# Designing a minibinder against a DUF2249 domain

The target was a DUF2249 domain-containing protein from Hyphomicrobiales, and the binder was a largely helical miniprotein of 79 residues.

Target sequence: MTEAVTTERVLDVREIPPYQRHEIIPRLFDRLEPGQSMQIVVDHDPRPLRQFFASVHGEDCEWSYLEQGPDVWRVRLRRAA

Starting design: SPSELERMLRRFLRRLARDPSPELLRRFVEEAREHVPPSARAEFEEAVARFDFERASPEKMKGLGYYIFFLARFDAERR

The two are predicted to dock like this:
């Protein structure tokens, strides 16, 4: 029997300007419980957002690339603590 | 429906860009309420309750609109 997989929120933000992405994504991340994760889908490598999470959350946010372009970039953000 | 909410969001953003007004955001919030699934209702109401309609910049108003859209759509996809 397959254990129930925690449903993971997936945010496709490709239609949104970068300013709004930086407002929305951290707010949704802050609502995660420890051990939960979310995904973001973007049209390029979101390096400024990665730097933001590294600066603000450090090891409490685990950043994992699930897709690395060229057209679609997908990142998992996991709340460690 | 998700596509109806998207059309509502785009209309709100167009109108806000022409004439920024908290009344536009309030109308969007009230109309969006019926599209928010039960699983997202508490988050939706908390976000609206905390929002400062009186002092929000157009950028902050757009942020709430997008947040509501993603919150409702995300949970709708999970069912």
């Amino acid at each position: 029997m397959t254990e129930a997989v925690t449903t993971e929120r997936v945010l496709d933000v490709r239609e949104i300007p970068p300013y709004q992405r930086h407002e929305i994504i951290p707010r949704l991340f802050d609502r995660l419980e420890p051990g939960q994760s979310m995904q973001i889908v973007v049209d390029h490598d979101p390096r400024p957002l990665r730097q933001f999470f590294a600066s603000v959350h450090g090891e409490d946010c685990e950043w994992s690339y699930l897709e690395q372009g060229p057209d679609v970039w997908r990142v998992r953000l996991r709340r460690a603590a | 429906s998700p596509s109806e909410l998207e059309r509502m969001l785009r209309r709100f953003l167009r109108r806000l860009a022409r004439d920024p007004s908290p009344e536009l955001l309030r109308r969007f919030v009230e109309e969006a309420r019926e599209h928010v699934p039960p699983s997202a209702r508490a988050e939706f109401e908390e976000a609206v309750a905390r929002f400062d309609f009186e002092r929000a910049s157009p950028e902050k108003m757009k942020g709430l609109g997008y947040y509501i859209f993603f919150l409702a759509r995300f949970d709708a996809e999970r069912r």

The site spanned a target strand bearing R9 and L11, a loop bearing E15 and I16, and a helix presenting Q20, I24, R27, L28 and R31. At the start, binder Y66 and F70 rested on target I16, binder Y67 on the target helix, and binder F74 on target R9 and L11. All structures, and all judgments of whether binding rose, fell or held, were computed rather than measured.

## 1. E43F/F74D

E43F/F74D, applied to the starting design, yielded a looser predicted binder. Binder F74 had lain against target R9 and L11, while binder E43 only grazed target R31. The variant had no reliable placement on the target. Aspartate could in principle pair with arginine, but putting a charge beside L11 may have cost more than it offered.

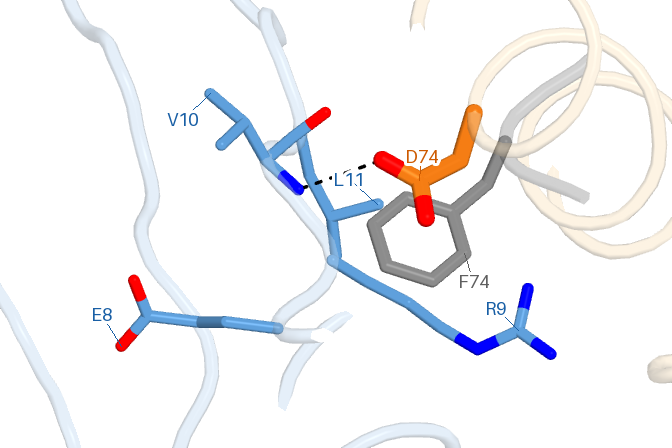
F74D beside target E8, R9, V10 and L11, with the old side chain gray, the new one orange and target residues blue. Only one of the repeated predictions is pictured each time, with dashes for its possible hydrogen bonds; the text counts only contacts that most of the models share.

## 2. E43Y/D75N

I'd call E43Y/D75N neutral for predicted binding. Binder Y43 settled against target R31, while N75 remained as marginal to target R9 as the aspartate had been. Binder E59 and K62 also engaged target Q20, and binder F74 reached target M38. The added contacts brought no net benefit, and the starting sequence remained the working design.

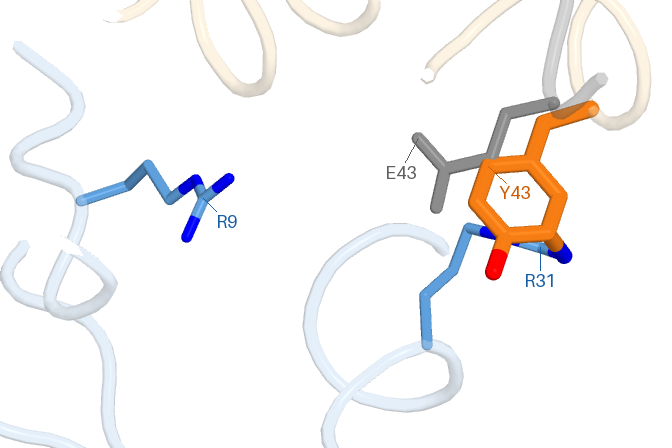
E43Y near target R9 and R31.

## 3. E59T/Y67M/F70I

Carrying E59T/Y67M/F70I, the modelled complex appeared less stable than the working design's. Binder Y67 had covered target I24, R27 and L28, binder F70 had met target I16, and E59 was peripheral. No dependable binding mode emerged. Methionine may have been a poor substitute for tyrosine's broad ring, though the other mutations could have contributed.

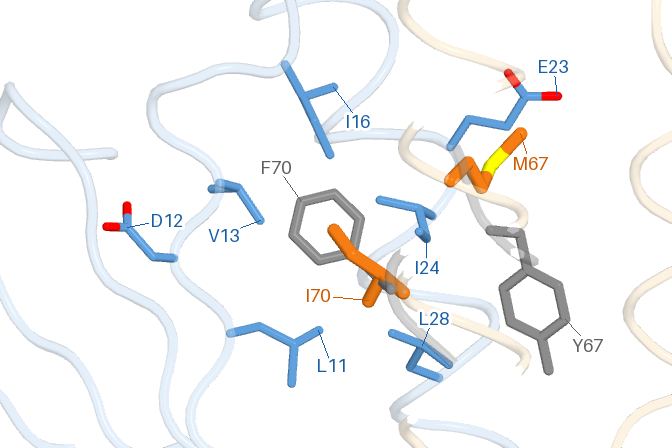
F70I and Y67M among target L11, D12, V13, I16, E23, I24 and L28.

## 4. R10N/E59V/R78N

R10N/E59V/R78N yielded a binder predicted to be looser, with an uncertain position on the target. Binder R10 had made no lasting contact, and E59 only brushed target Y19 and Q20. Binder R78 had leaned on target R9 despite their shared charge, so asparagine may have sacrificed packing while relieving repulsion.

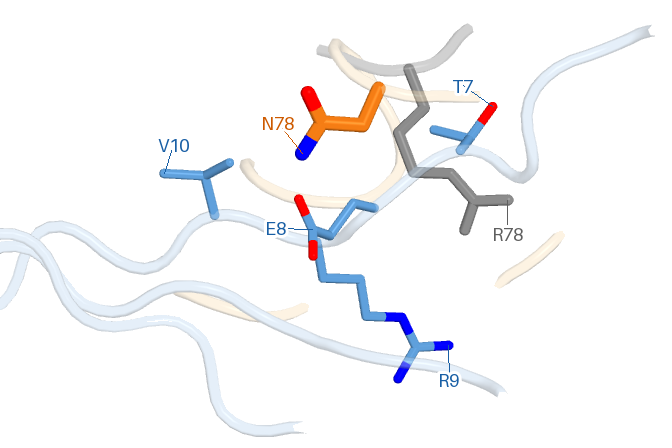
R78N near target T7, E8, R9 and V10, with the variant laid onto the earlier design's pose.

## 5. G63E/F74L

On predicted binding, I'd call G63E/F74L a draw, and it was not kept. Binder E63 reached target Q20, E23 and I24, where glycine had offered almost nothing, but brought its negative charge close to E23. Binder L74 kept target R9 and traded L11 for L28 and L32, and binder F70 also gained target L28. Repulsion may have offset the extra packing.

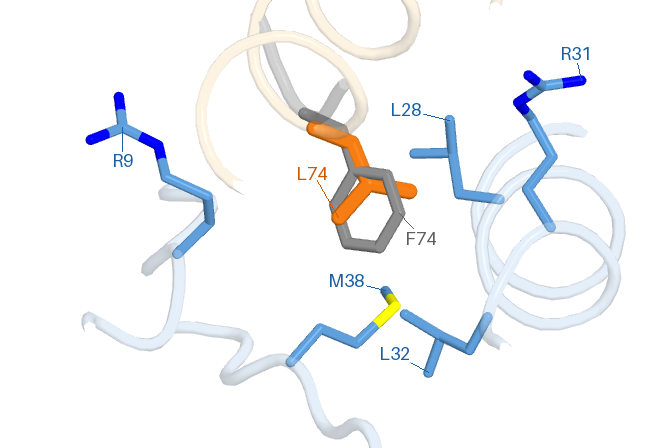
F74L among target R9, L28, R31, L32 and M38, with the old binder laid onto the new pose.

## 6. E43D/L64F/F74L

With E43D/L64F/F74L, the modelled complex appeared far less stable, and the binder could not be placed reliably. Since F74L had been tolerated in variant 5, suspicion fell on its companions. E43D shortened a side chain at the fringe of target R31. Binder L64 had no regular target contact, so a bulkier ring there may have disturbed the binder's own helical packing.

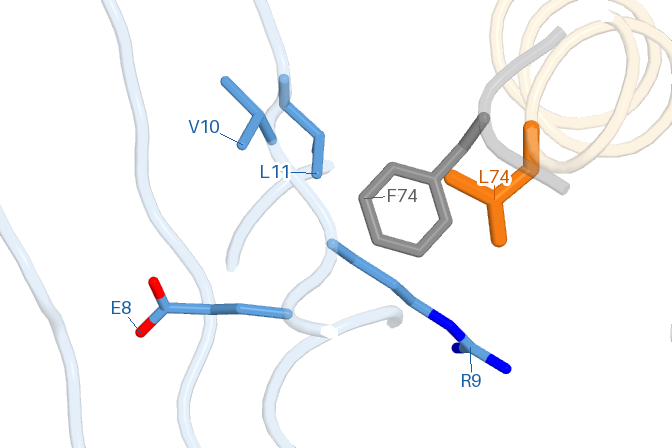
F74L beside target E8, R9, V10 and L11, with the variant laid onto the earlier design's pose.

## 7. G63Y/D75W

G63Y/D75W produced a looser predicted binder. Binder G63 had sat at the edge of target Q20 and I24, and binder D75 at the edge of target R9. The variant had no clear docking arrangement. Position 63 had accommodated glutamate, but two large rings may have crowded the interface.

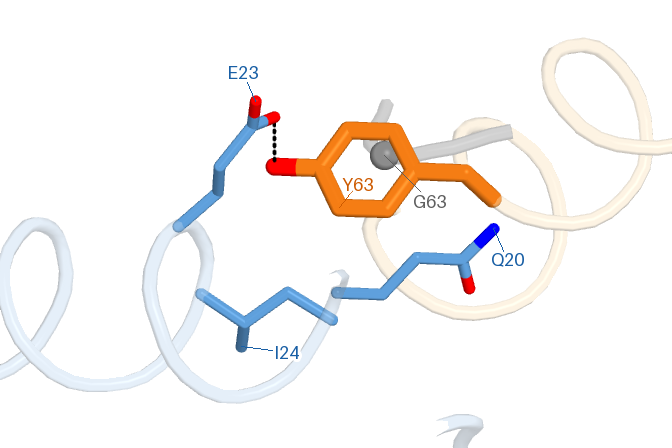
G63Y facing target Q20, E23 and I24.

## 8. L64F/Y66E

I'd call L64F/Y66E a heavy loser for predicted binding. Binder Y66 had covered target I16, a nonpolar partner ill suited to glutamate. No trustworthy complex emerged, and L64F, which lay outside the interface, had also been in variant 6. Lost aromatic cover and a strained binder core were both plausible causes.

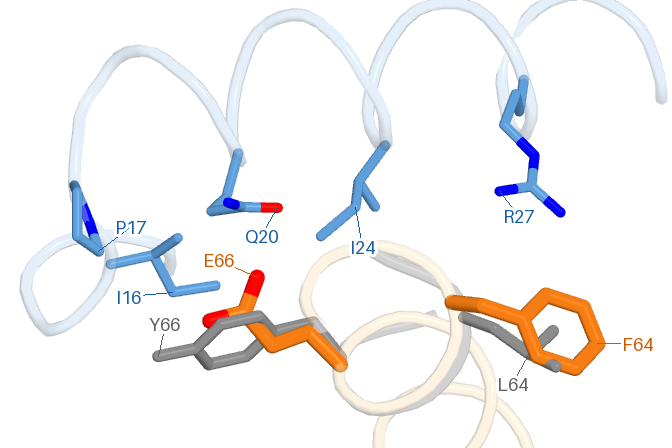
Y66E and L64F with target I16, P17, Q20, I24 and R27, the variant laid onto the earlier design's pose.

## 9. E43R/K62R

Carrying E43R/K62R, the predicted complex appeared much less stable and had no settled geometry. Binder E43 and K62 had only skimmed target R31 and Q20, respectively. K62R preserved charge, whereas E43R reversed it near a target arginine, making repulsion the likelier explanation.

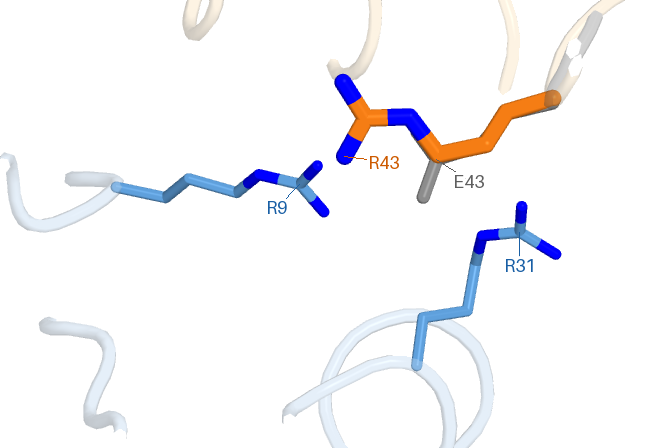
E43R near target R9 and R31, with the variant laid onto the earlier design's pose.

## 10. E43D/Y66G

E43D/Y66G yielded a far looser predicted binder, again without a credible placement. Glycine removed the binder ring that had covered target I16, and it tends to destabilize helices. Aspartate kept the charge near target R31 but shortened its reach. Either mutation could have mattered.

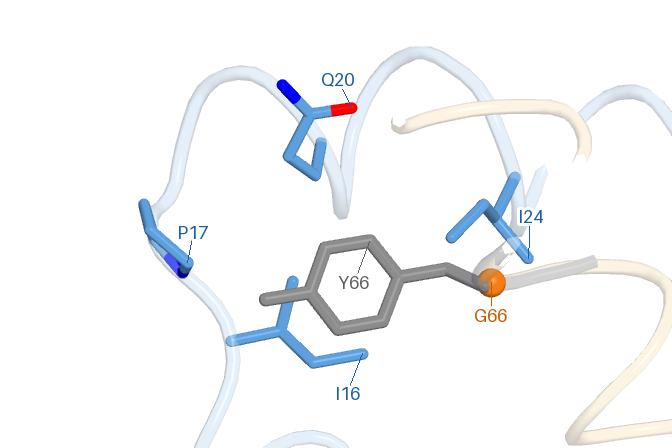
Y66G near target I16, P17, Q20 and I24, with the variant laid onto the earlier design's pose.

## 11. F12Y/F70A

I'd call F12Y/F70A a big winner for predicted binding, and it became the working design. The binder shifted on the target: A70 met target I24, while binder F69 took up contact with target I16, formerly F70's partner. Binder S39 gained a backbone hydrogen bond with target R9, although binder E6 came near the like-charged target E15.

Removing the large ring plausibly let the binder helix seat better, which isoleucine in variant 3 may have been too bulky to allow. Position 12 had no lasting target contact before or after, but an indirect contribution from F12Y could not be excluded.

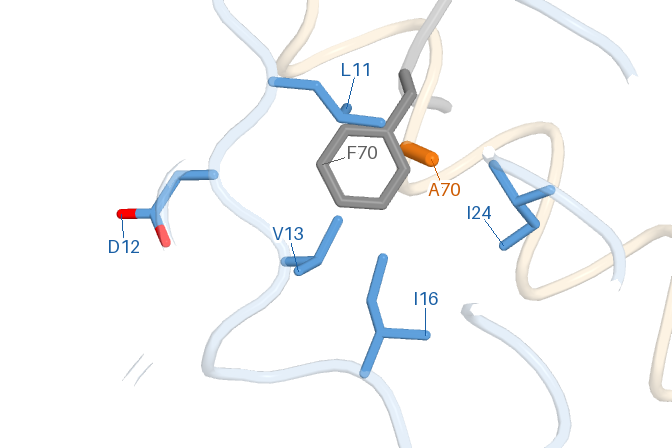
F70A among target L11, D12, V13, I16 and I24.

## 12. S39W/R73H/F74V

With S39W/R73H/F74V, the modelled complex appeared far less stable than the new working design's. In the shifted arrangement, binder R73 had formed salt bridges with target D12 and E15, and binder F74 had nestled among target R9, V10, L11, L28 and M38. Histidine is shorter than arginine and mostly uncharged, valine has little reach, and tryptophan added bulk where binder S39 had bonded to target R9. Any of these might explain why no convincing pose remained.

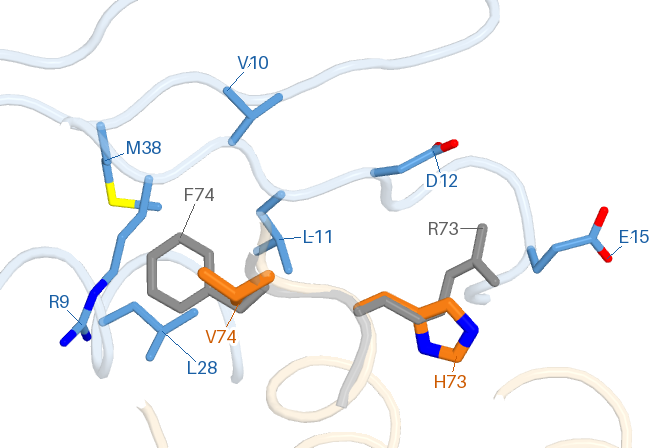
F74V and R73H among target R9, V10, L11, D12, E15, L28 and M38.

## 13. E43Y/Y67K

E43Y/Y67K, applied to the working design, yielded a much looser predicted binder with no reliable pose. E43Y had been tolerated in variant 2, but binder E43 now had salt bridges with target R9 and R31 to lose. Y67K replaced the binder ring covering target I24, R27 and L28 with a positive charge near R27. Both mutations probably worked against this arginine-rich surface.

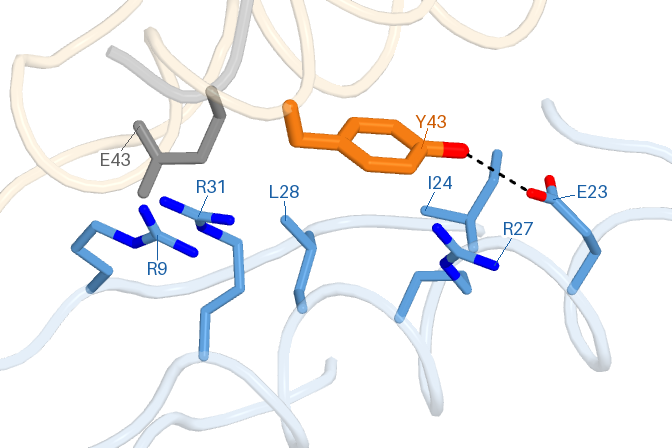
E43Y with target R9, E23, I24, R27, L28 and R31.

## 14. E6Y/K62T/F74M

I'd call E6Y/K62T/F74M a winner for predicted binding, and all three mutations were carried forward. Binder Y6 lay against target E15, replacing a like-charge encounter, while T62 stayed marginal to target Q20. Binder M74 touched fewer residues than phenylalanine had, retaining target R9 and L11.

Binder E77 gained a backbone hydrogen bond with target E8, despite their like charges, and a hydrogen bond to target Q39. Relieved repulsion and a flexible methionine that eased strand pairing were plausible reasons, though neither was tested alone.

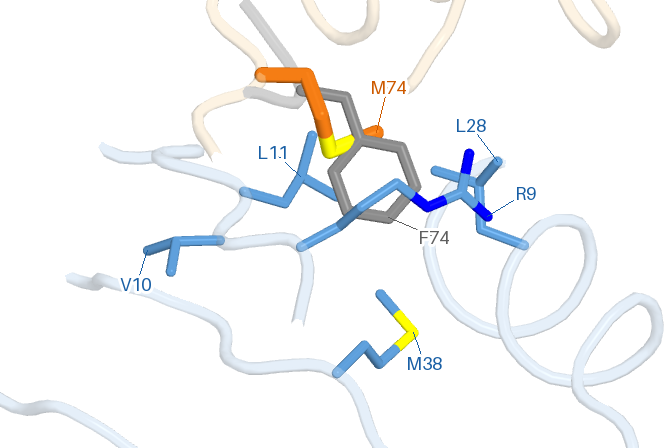
F74M among target R9, V10, L11, L28 and M38.

## 15. D75Y/R78P

Carrying D75Y/R78P, the modelled complex appeared less stable than the working design's. Binder D75 had paired backbone to backbone with target V10, whereas Y75 rested on target R9 instead. P78 lost the arginine's contact with target V5. Binder M74 gained target M38, but binder S39 and E43 lost their bonds to target R9, and binder F69 left target E15. Proline, which lacks a backbone NH, may have distorted the binder's strand, or tyrosine may have displaced R9.

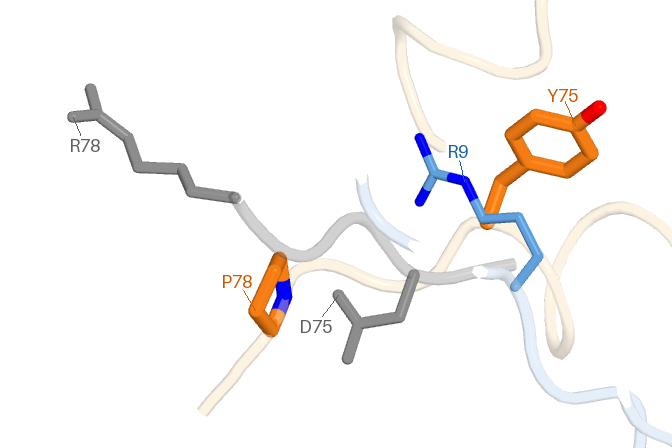
D75Y and R78P near target R9, with the old binder laid onto the new pose.

## 16. L71Q/R79F

L71Q/R79F yielded a far looser predicted binder that could not be docked with confidence. Binder L71 had lain against target L28, a poor partner for polar glutamine. Binder R79 had made a backbone hydrogen bond with target T6 and a salt bridge with target E8. Phenylalanine could not supply that salt bridge, and removing a positive charge near target R76 apparently did not compensate.

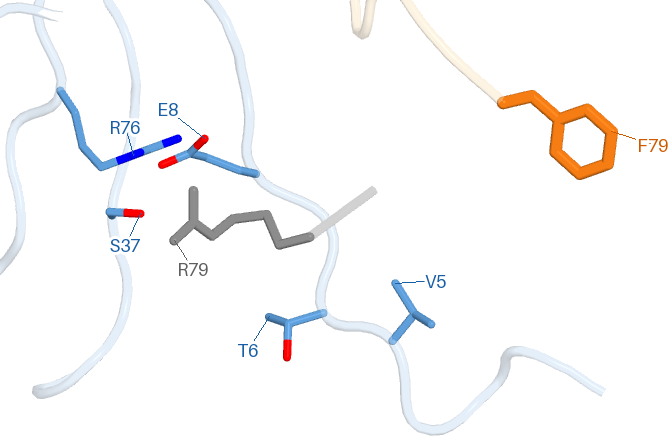
R79F near target V5, T6, E8, S37 and R76, with the variant laid onto the earlier design's pose.

## The final design and what the target favored

Variant 14 was the best overall. It carried E6Y/F12Y/K62T/F70A/F74M, had a confidently modelled interface, and was predicted to bind far better than the start.

Final design: SPSELYRMLRRYLRRLARDPSPELLRRFVEEAREHVPPSARAEFEEAVARFDFERASPEKMTGLGYYIFALARMDAERR

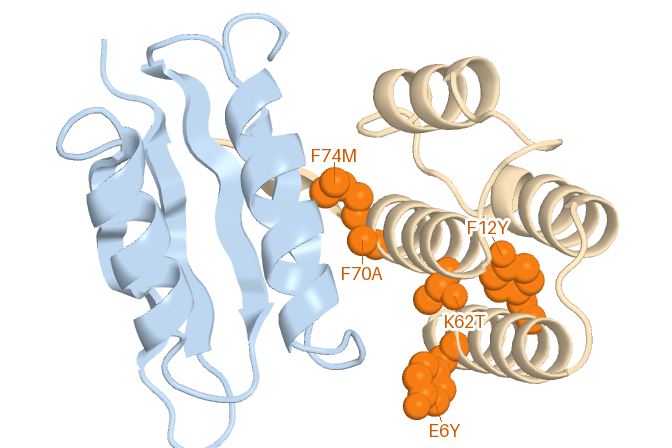
The whole final complex, with the target pale blue, the binder pale orange and side chains that differ from the start as orange spheres.

Because mutations always came in groups, preferences at single positions remained inferences. The predictions favored nonpolar cover of target I16, I24 and L28, supplied by aromatic residues at binder 66, 67 and 69, leucine at 71 and a small residue at 70. Beside target R9 and L11, binder 74 suited a sizeable hydrophobic side chain such as methionine.

Around that patch, the predictions favored complementary charges: binder E43 with target R9 and R31, binder E46 with target R31, binder R73 with target D12 and E15, binder E77 with target R74, and binder R79 with target E8. An uncharged tyrosine at binder 6 suited target E15. The binder's tail completed the interface, with positions 75, 77 and 79 pairing through their backbones with target V10, E8 and T6.

The predictions argued against charged or polar replacements in the hydrophobic patch, positive charge facing the target's helical arginines, extra bulk at binder 39, 64 or 75, and proline in the pairing strand. They favored a well-seated helix and an intact strand over simply adding side-chain contacts.